Notes on a minibinder for an archaeal exosome protein

The most distinctive residue at this site is a phenylalanine on an exposed strand of the target, an aromatic ring that invites greasy partners. Around it the surface is mixed: a strand edge with free backbone groups, a lysine and several arginines, a histidine, and a loop rich in small and polar residues. The target is an exosome protein from Archaea, and the chain used may be only one of its domains. The binder is a minibinder of 77 residues. Every structure and every outcome below was computed; nothing was measured at the bench.

Target sequence: MKYAHTIQITVFATPEEQGEVEKTLIALLDFDPQEEKLAIQHESALGVEKEKIMILRMVFNKERHTSGFLNHLLEKLGPDQKELLCEQAESRLDEELHFFIRLHKSKLLEGEYLITDSGNCYHINITLAVYPHKRAVALALLHKLFK
Starting binder sequence: MEELEEFELFSKRYNEDGKPFYVAEIPSELFRDIEYNDKFKELLEKAEEIEPLPNGTVRIVFRDKEIFKQFVKYFLE

Computed backbone of the complex, before any changes:
Amino acid sequence: MKYAHTIQITVFATPEEQGEVEKTLIALLDFDPQEEKLAIQHESALGVEKEKIMILRMVFNKERHTSGFLNHLLEKLGPDQKELLCEQAESRLDEELHFFIRLHKSKLLEGEYLITDSGNCYHINITLAVYPHKRAVALALLHKLFK
Amino acid sequence: MEELEEFELFSKRYNEDGKPFYVAEIPSELFRDIEYNDKFKELLEKAEEIEPLPNGTVRIVFRDKEIFKQFVKYFLE
């Protein structure tokens, strides 16, 4: 069953931590991106002191990928984290029905799925697939998924 | 080594009078995420300018160095 049209994941890394951050990005997925011929996009940018900042990004939209990711995430999130997402569903859902989840980067590298408001996180943007395309339907789906 | 697209995510710039100002240029999709983050929302309210750019980024200008440092810190730390 398809719950999302598109899922996008973005994370920042220093050049030194890039390898570990990428490995953990792959671990979030319920599939091997290389086998599925999906690229993890790598961009470099400059900080205020001209230091290199790596931006890792992945976007996927096929049902087997979006459902696999969501089922894996739901399996890994503890009940307290799911409850938090339900409580905050209104504030995390934009007017175009994108749902935002931010996973603490350091904790995820250690295997802990912890919701954070820090920007040093795995930024997950889920474009919800609901019919009709209405906010109330999207909120009901979110409460069903994360209860 | 593959060449990657490089841009200044965070920078210190100077106006014509030599006065410093501070710029973040954030990919538009990520800017949407930070708009829905209460801590960034508070910092964004203190920005002097927020302007979507044709290249798919949002330019955020801060005049206050400490607000800019806090914005950068929330992103990277």

The phenylalanine is the target's Phe12. In the starting model the binder's Leu9, Leu30, Phe75 and Leu76 packed against it. The binder's Phe7, Leu9 and Phe10 paired backbone to backbone with the target's Leu46, and Phe10 also paired with Val48. Binder Glu8 formed a salt bridge with target Lys50, while Arg32 and Asp33 on the first helix met charged target residues. This design was the first incumbent.

The first mutant carried two swaps, Leu4Ala and Leu30Lys. Leu4, in the N-terminal loop, had no steady contact with the target; Leu30, on the first helix, packed on the target's Phe12 and His123. The complex formed by the target and this double mutant was predicted to be far looser than with the incumbent, which stayed. Lys30 still lay against Phe12 and His123, and its side chain hydrogen-bonded to the backbone of target Gly119. But the whole pose shifted, and binder Tyr36 and Asn37 lost contacts with target Phe100 and Arg102. A positive charge probably suits this greasy patch poorly, though Leu4Ala was not tested apart.

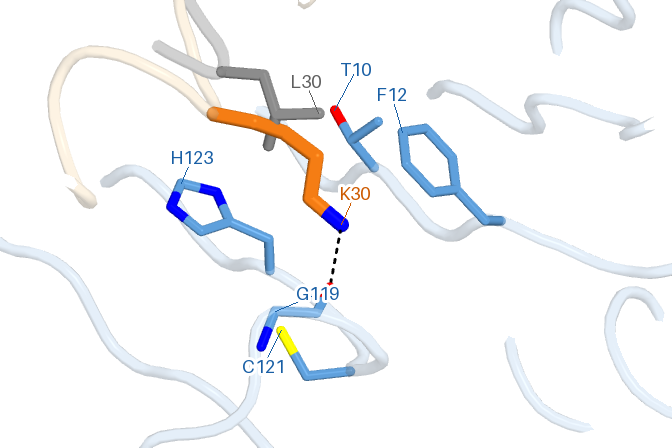
Close-up of Leu30Lys, with the old side chain in gray, the new one in orange and target residues Thr10, Phe12, Gly119, Cys121 and His123 in blue. Here and below, any dashes link polar atoms that lie close in one sampled model; some don't hold up in repeat predictions, and the text doesn't count them.

The next mutant had one swap, Leu4Gln, at the same loop position with no steady target contact. The predicted verdict was neutral for binding, and the incumbent stayed. Gln4 did not settle on the target either, which probably explains why the change from greasy to polar mattered so little.

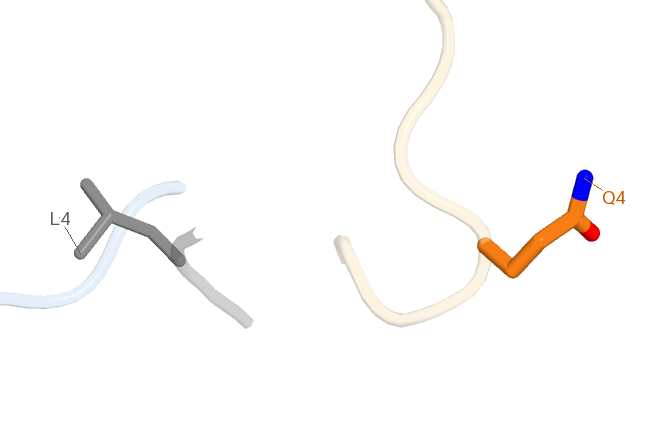
Close-up of Leu4Gln, with the old binder laid onto the new pose; no target residue is close enough to be drawn.

Leu4Ala then came together with Phe10Tyr. Phe10 sat on the binder's first strand, its backbone paired with the target's Leu46 and Val48 and its ring packed on Gly47, Val48 and Ile53. The pair of swaps was expected to lower affinity for the target by a wide margin, and the incumbent was kept. The model could not place the mutant reliably, so its contacts can't be read. The polar hydroxyl that tyrosine adds may be unwelcome here, but two swaps were in play.

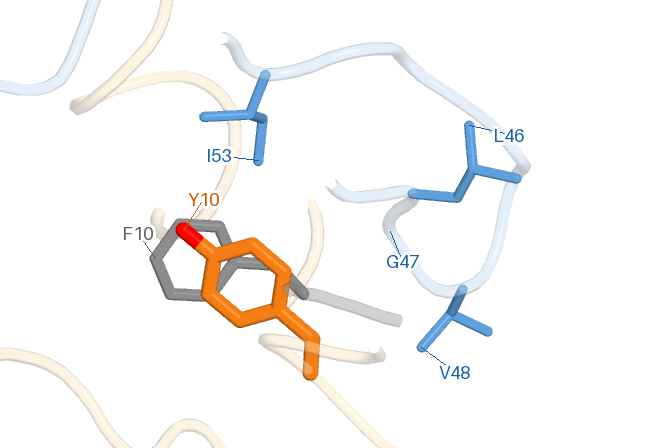
Close-up of Phe10Tyr, with target residues Leu46, Gly47, Val48 and Ile53.

Another double mutant joined Phe10Trp to Leu30Thr, replacing the same strand phenylalanine and the helix leucine that packed on the target's Phe12 and His123. The complex was predicted to be far looser than the incumbent's, so nothing was carried forward. Again no trustworthy pose emerged. Tryptophan is bulkier than phenylalanine and threonine is smaller and more polar than leucine; either change could have hurt, and the trial doesn't separate them.

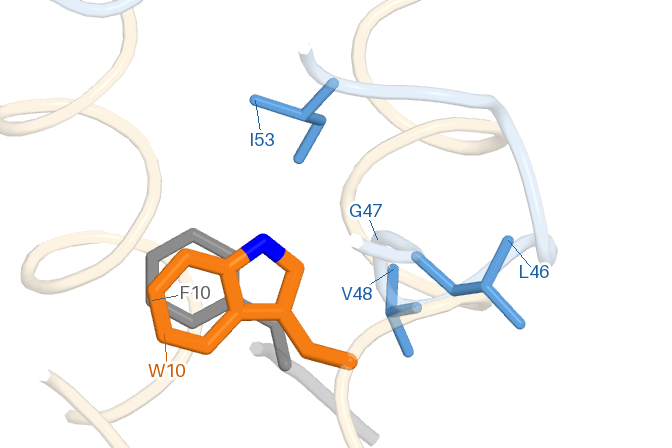
Close-up of Phe10Trp, with the variant laid onto the earlier design's pose, and target residues Leu46, Gly47, Val48 and Ile53.

Phe10Met tested that strand position alone, against the same backbone pairing and the same packing on Gly47, Val48 and Ile53 of the target. Predicted verdict: strongly destabilizing for binding, with the incumbent unchanged. The binding pose was lost to the model here too. Methionine is greasy but not aromatic, so hydrophobic character alone was probably not enough.

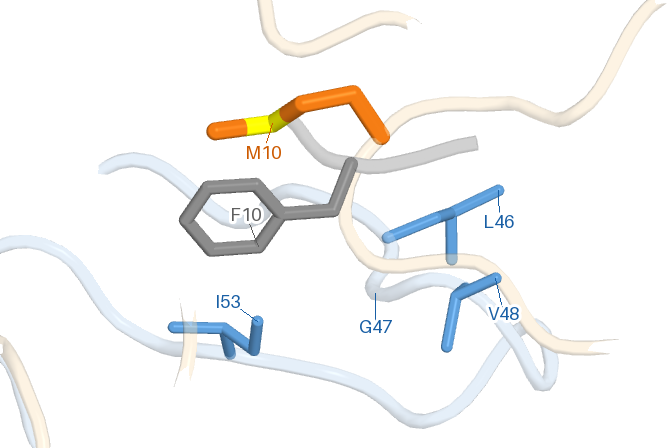
Close-up of Phe10Met, with the variant laid onto the earlier design's pose, and target residues Leu46, Gly47, Val48 and Ile53.

Phe7Ile changed the loop just before that strand. Phe7 packed on the target's Ala45 and paired through its backbone with Leu46. The swap was expected to leave affinity for the target about intact, and the incumbent stayed. Ile7 kept the backbone pairing but lost the steady packing on Ala45. The preserved pairing, with a side chain that was still hydrophobic, may account for the small effect.

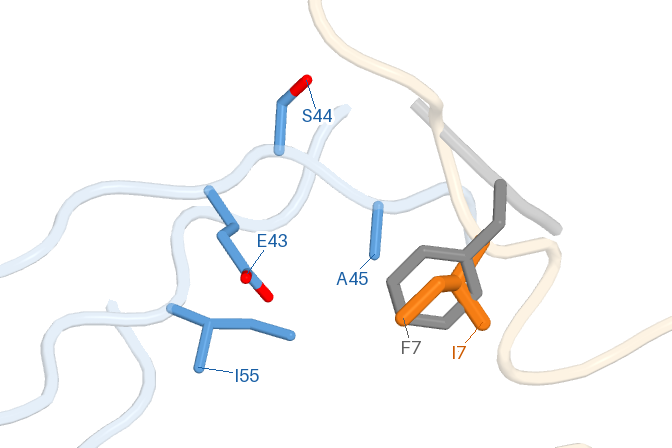
Close-up of Phe7Ile, with target residues Glu43, Ser44, Ala45 and Ile55.

The next mutant combined Phe40Met, on the second helix, with Glu77Gln at the C-terminus. Phe40 had packed on the target's Gly119, and the backbone of Glu77 had hydrogen-bonded to Asn120. The complex was predicted to be looser than the incumbent's, which therefore stood. Met40 found no steady partner, and Gln77 only grazed Ser118 and Asn120. Binder Glu29 gained a salt bridge with target Arg57, while Asp33 and Lys39 lost packing on Arg102 and Asp117. The lost contacts fit the poorer outcome, but don't say which swap was to blame.

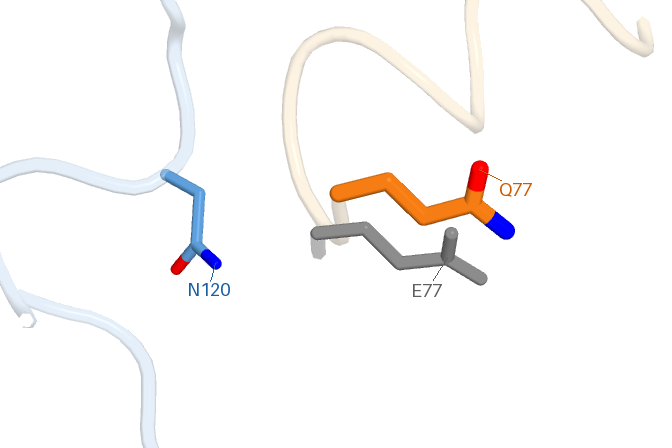
Close-up of Glu77Gln, with target residue Asn120.

Ser11Pro fell on the first strand, right after Phe10, where Ser11 merely brushed the target's Val48. Predicted verdict: strongly destabilizing for binding; the incumbent remained. No dependable pose was left to inspect. Proline restricts the backbone and has no amide hydrogen, so it probably disturbed the strand that pairs with the target.

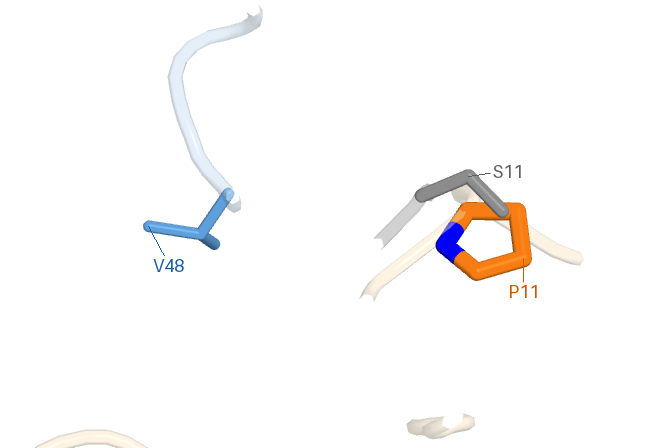
Close-up of Ser11Pro, with target residue Val48.

Leu4Ile and Phe10Gln were made together, the first at the contact-free loop position, the second at the ring packed on the target's Gly47, Val48 and Ile53. This mutant was expected to have much lower affinity for the target, and the incumbent was retained. The model gave no reliable placement. Glutamine brings polarity and no ring to a hydrophobic contact, a likely cause, although Leu4Ile was not isolated.

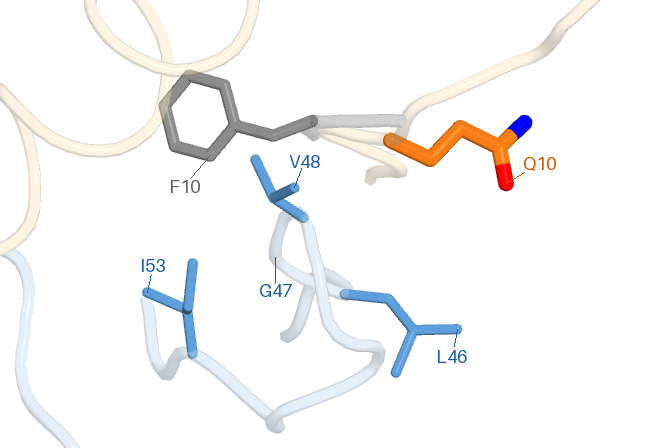
Close-up of Phe10Gln, with target residues Leu46, Gly47, Val48 and Ile53.

Tyr36Leu and Asn37Ser were neighbouring swaps at the end of the first helix and the loop after it. Tyr36 packed on the target's Leu93, Asp94 and Phe100 and hydrogen-bonded to Glu95, with a backbone hydrogen bond to Arg102. Asn37 packed on Arg102 and Asp117, and its side chain hydrogen-bonded to the backbone of Asp117. The complex with this double mutant was predicted to be far tighter than the incumbent's, and it became the new incumbent. Leu36 packed on Ser91 and Arg92 instead, while Ser37 kept the hydrogen bond to Asp117. Binder Glu29 gained a salt bridge with target Arg57, Leu30 reached Thr10, and Arg32 packed on His98; Asp33, Lys39 and Phe40 each lost a packing contact. Two smaller side chains may have let the helix settle differently, but the credit can't be divided between them.

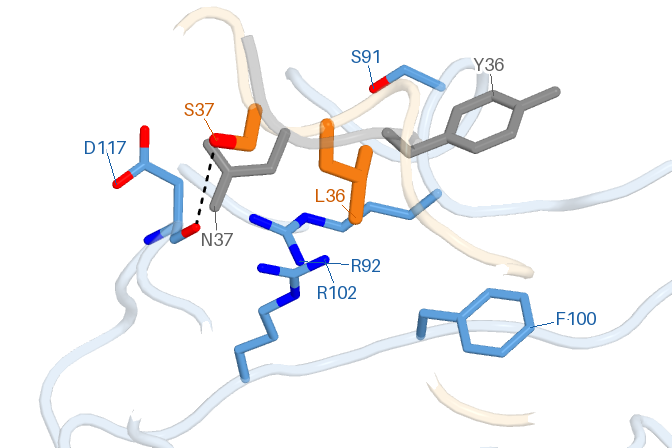
Close-up of Tyr36Leu and Asn37Ser, with the old binder laid onto the new pose, and target residues Ser91, Arg92, Phe100, Arg102 and Asp117.

Phe7Tyr returned to the loop before the strand, now in the new background. There Phe7 packed on the target's Ala45 and Ile55 and paired by backbone with Leu46. Predicted verdict: stabilizing for binding, and this mutant became the incumbent. Tyr7 kept all of those contacts and added packing on Glu43. Its ring preserved the greasy contact, and its polar hydroxyl probably sits more comfortably near a charged residue than a bare ring edge would.

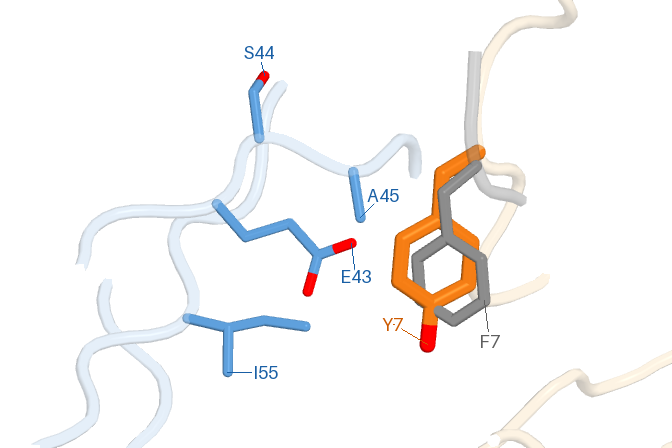
Close-up of Phe7Tyr, with target residues Glu43, Ser44, Ala45 and Ile55.

Leu9Trp replaced a loop leucine that packed on the target's Phe12 and Ile53 and paired by backbone with Leu46. The swap was expected to lower affinity for the target severely, so the incumbent held. The mutant's pose was too uncertain to interpret. Tryptophan's extra bulk was probably more than this position could hold.

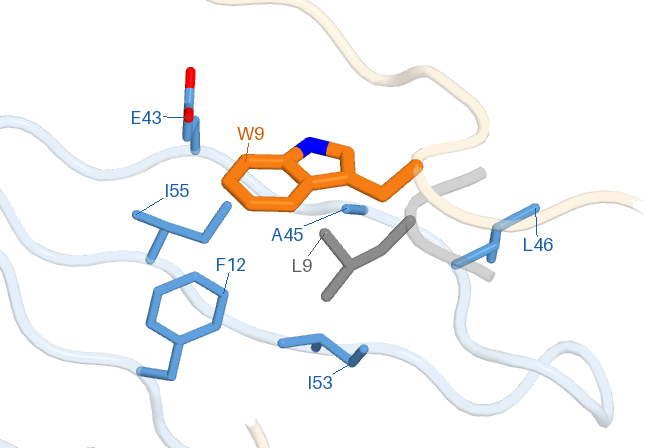
Close-up of Leu9Trp, with target residues Phe12, Glu43, Ala45, Leu46, Ile53 and Ile55.

Ser11Ala revisited the strand position that brushed the target's Val48. The complex was predicted to be about as tight as the incumbent's, which stayed. Ala11 made the same light contact, and binder Phe10 picked up packing on Ile53. Alanine is small like serine and lacks proline's backbone constraint, which probably explains the tolerance.

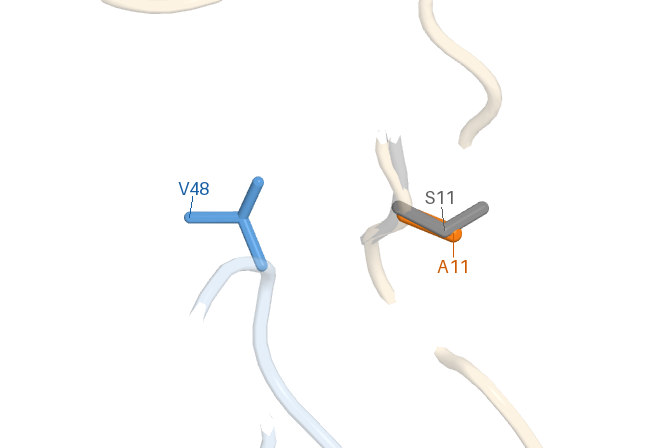
Close-up of Ser11Ala, with target residue Val48.

Glu8Asp was paired with Glu77Gln. Glu8 packed on the target's Leu46 and formed a salt bridge with Lys50; Glu77 now only grazed Asn120. Predicted verdict: destabilizing for binding, with the incumbent kept. Asp8 held the salt bridge but lost the packing on Leu46, as its shorter side chain might suggest. Elsewhere, Phe10 came off Val48 and Pro27 came off Phe12. The blame could lie with either swap.

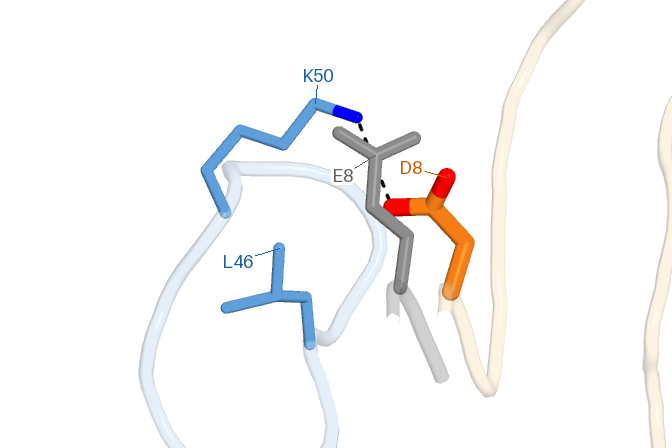
Close-up of Glu8Asp, with target residues Leu46 and Lys50.

Leu4Gly and Glu49Ser, the latter on the binder's third strand, both changed residues with no steady target contact. Together they were expected to leave affinity for the target about intact, and the incumbent stayed. Neither new residue met the target, so there was probably little at the interface to disturb.

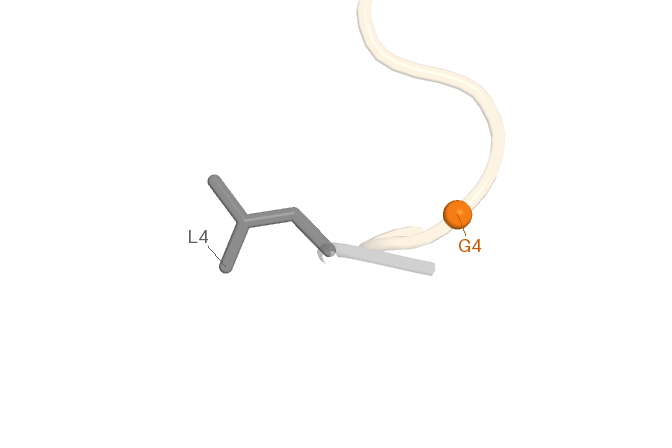
Close-up of Leu4Gly; no target residue is close enough to be drawn.

Glu77Gln was then made alone, at the C-terminal residue that grazed the target's Asn120. The complex was predicted to be looser than the incumbent's, so the swap was dropped. Gln77 grazed Asn120 just as before. Leu36 gained packing on Asp94 and Phe100, while Pro27 left Phe12, Glu29 lost a hydrogen bond to Thr10 and Asp33 lost packing on His123. The swap removes a negative charge, but the local contacts don't explain the cost.

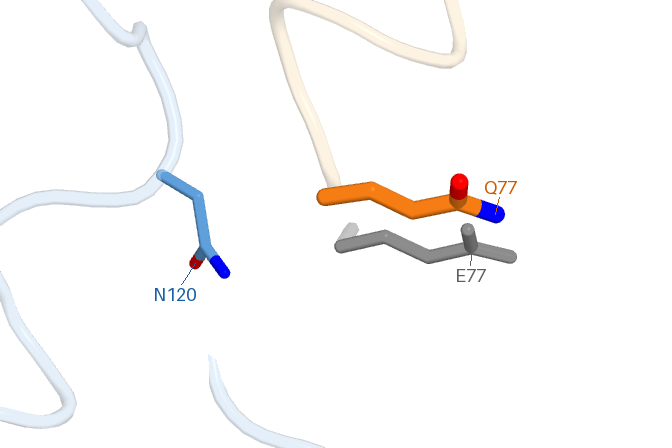
Close-up of Glu77Gln made alone, with target residue Asn120.

Lys12Arg lay on the first strand, where Lys12 brushed the target's Val48. Predicted verdict: neutral for binding, and the incumbent stayed. Arg12 formed a salt bridge with the target's Glu49, yet no clear gain followed. The positive charge was there already, which may be why.

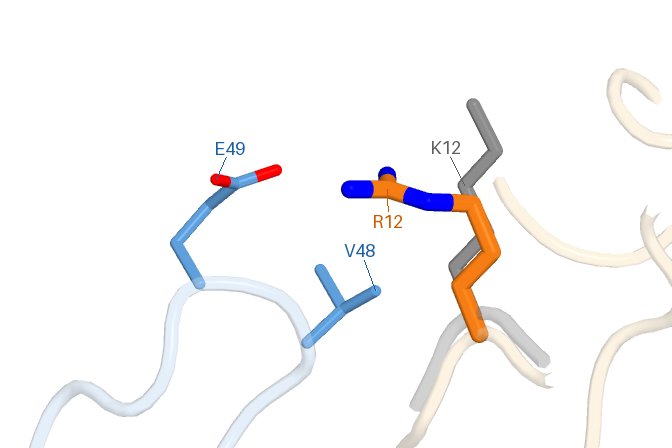
Close-up of Lys12Arg, with target residues Val48 and Glu49.

Phe10Tyr was finally made by itself, with Phe10 paired by backbone to the target's Leu46 and Val48 and packed on Gly47 and Val48. It was expected to lower affinity for the target greatly, and the incumbent held. Tyr10 kept only its packing on Gly47; the backbone pairing was gone. Binder Glu6 came off Leu46, and Tyr7 came off Glu43 and Ile55, though Val72 gained Val48. The added hydroxyl is the only chemical change, so its polarity or size was probably at fault.

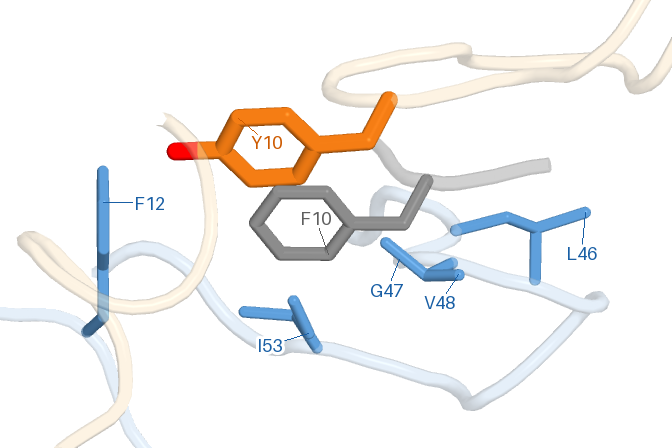
Close-up of Phe10Tyr made alone, with target residues Phe12, Leu46, Gly47, Val48 and Ile53.

The overall best was thus the starting design with Phe7Tyr, Tyr36Leu and Asn37Ser, predicted to bind far better than the start.

Final binder sequence: MEELEEYELFSKRYNEDGKPFYVAEIPSELFRDIELSDKFKELLEKAEEIEPLPNGTVRIVFRDKEIFKQFVKYFLE

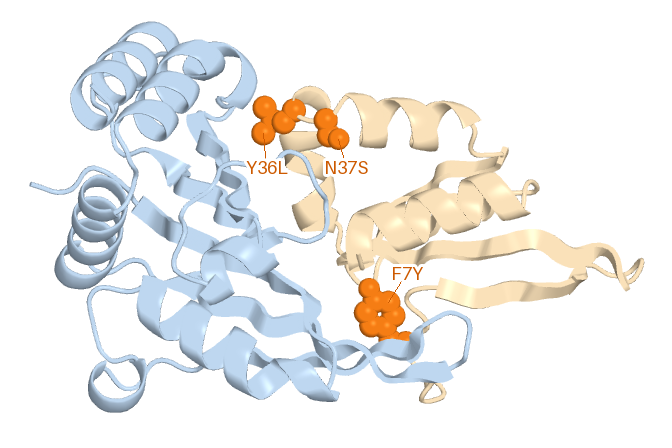
The whole final complex, with the target in pale blue, the binder in pale orange and the side chains that differ from the start as orange spheres.

The predictions favor a binder that pairs its backbone with the target's Leu46 and Val48 and places phenylalanine at binder position 10. Tyrosine and methionine each failed there alone, and tryptophan and glutamine failed in company. Position 9 wants leucine against Phe12 and Ile53, not tryptophan. Position 7 accepted isoleucine in the starting design and gained from tyrosine later, so a hydrophobic side chain serves and an aromatic one with a polar tip looks better. Position 11 tolerates serine or alanine, but proline should be avoided.

On the first helix, leucine at position 30 suits Phe12 and His123; lysine and threonine fared badly, though only alongside other swaps. Leucine at 36 and serine at 37 are favored as a pair, with their separate shares unknown. Glutamate at 8 can reach both Lys50 and Leu46, but the case against aspartate is clouded by its partner swap. Glutamate at 77 is worth keeping even though its contacts don't show why. Position 12 takes lysine or arginine equally well, and position 4 has room for change, glutamine being the cleanest example. What to avoid, above all, is disturbing the strand that lies along Leu46 and Val48.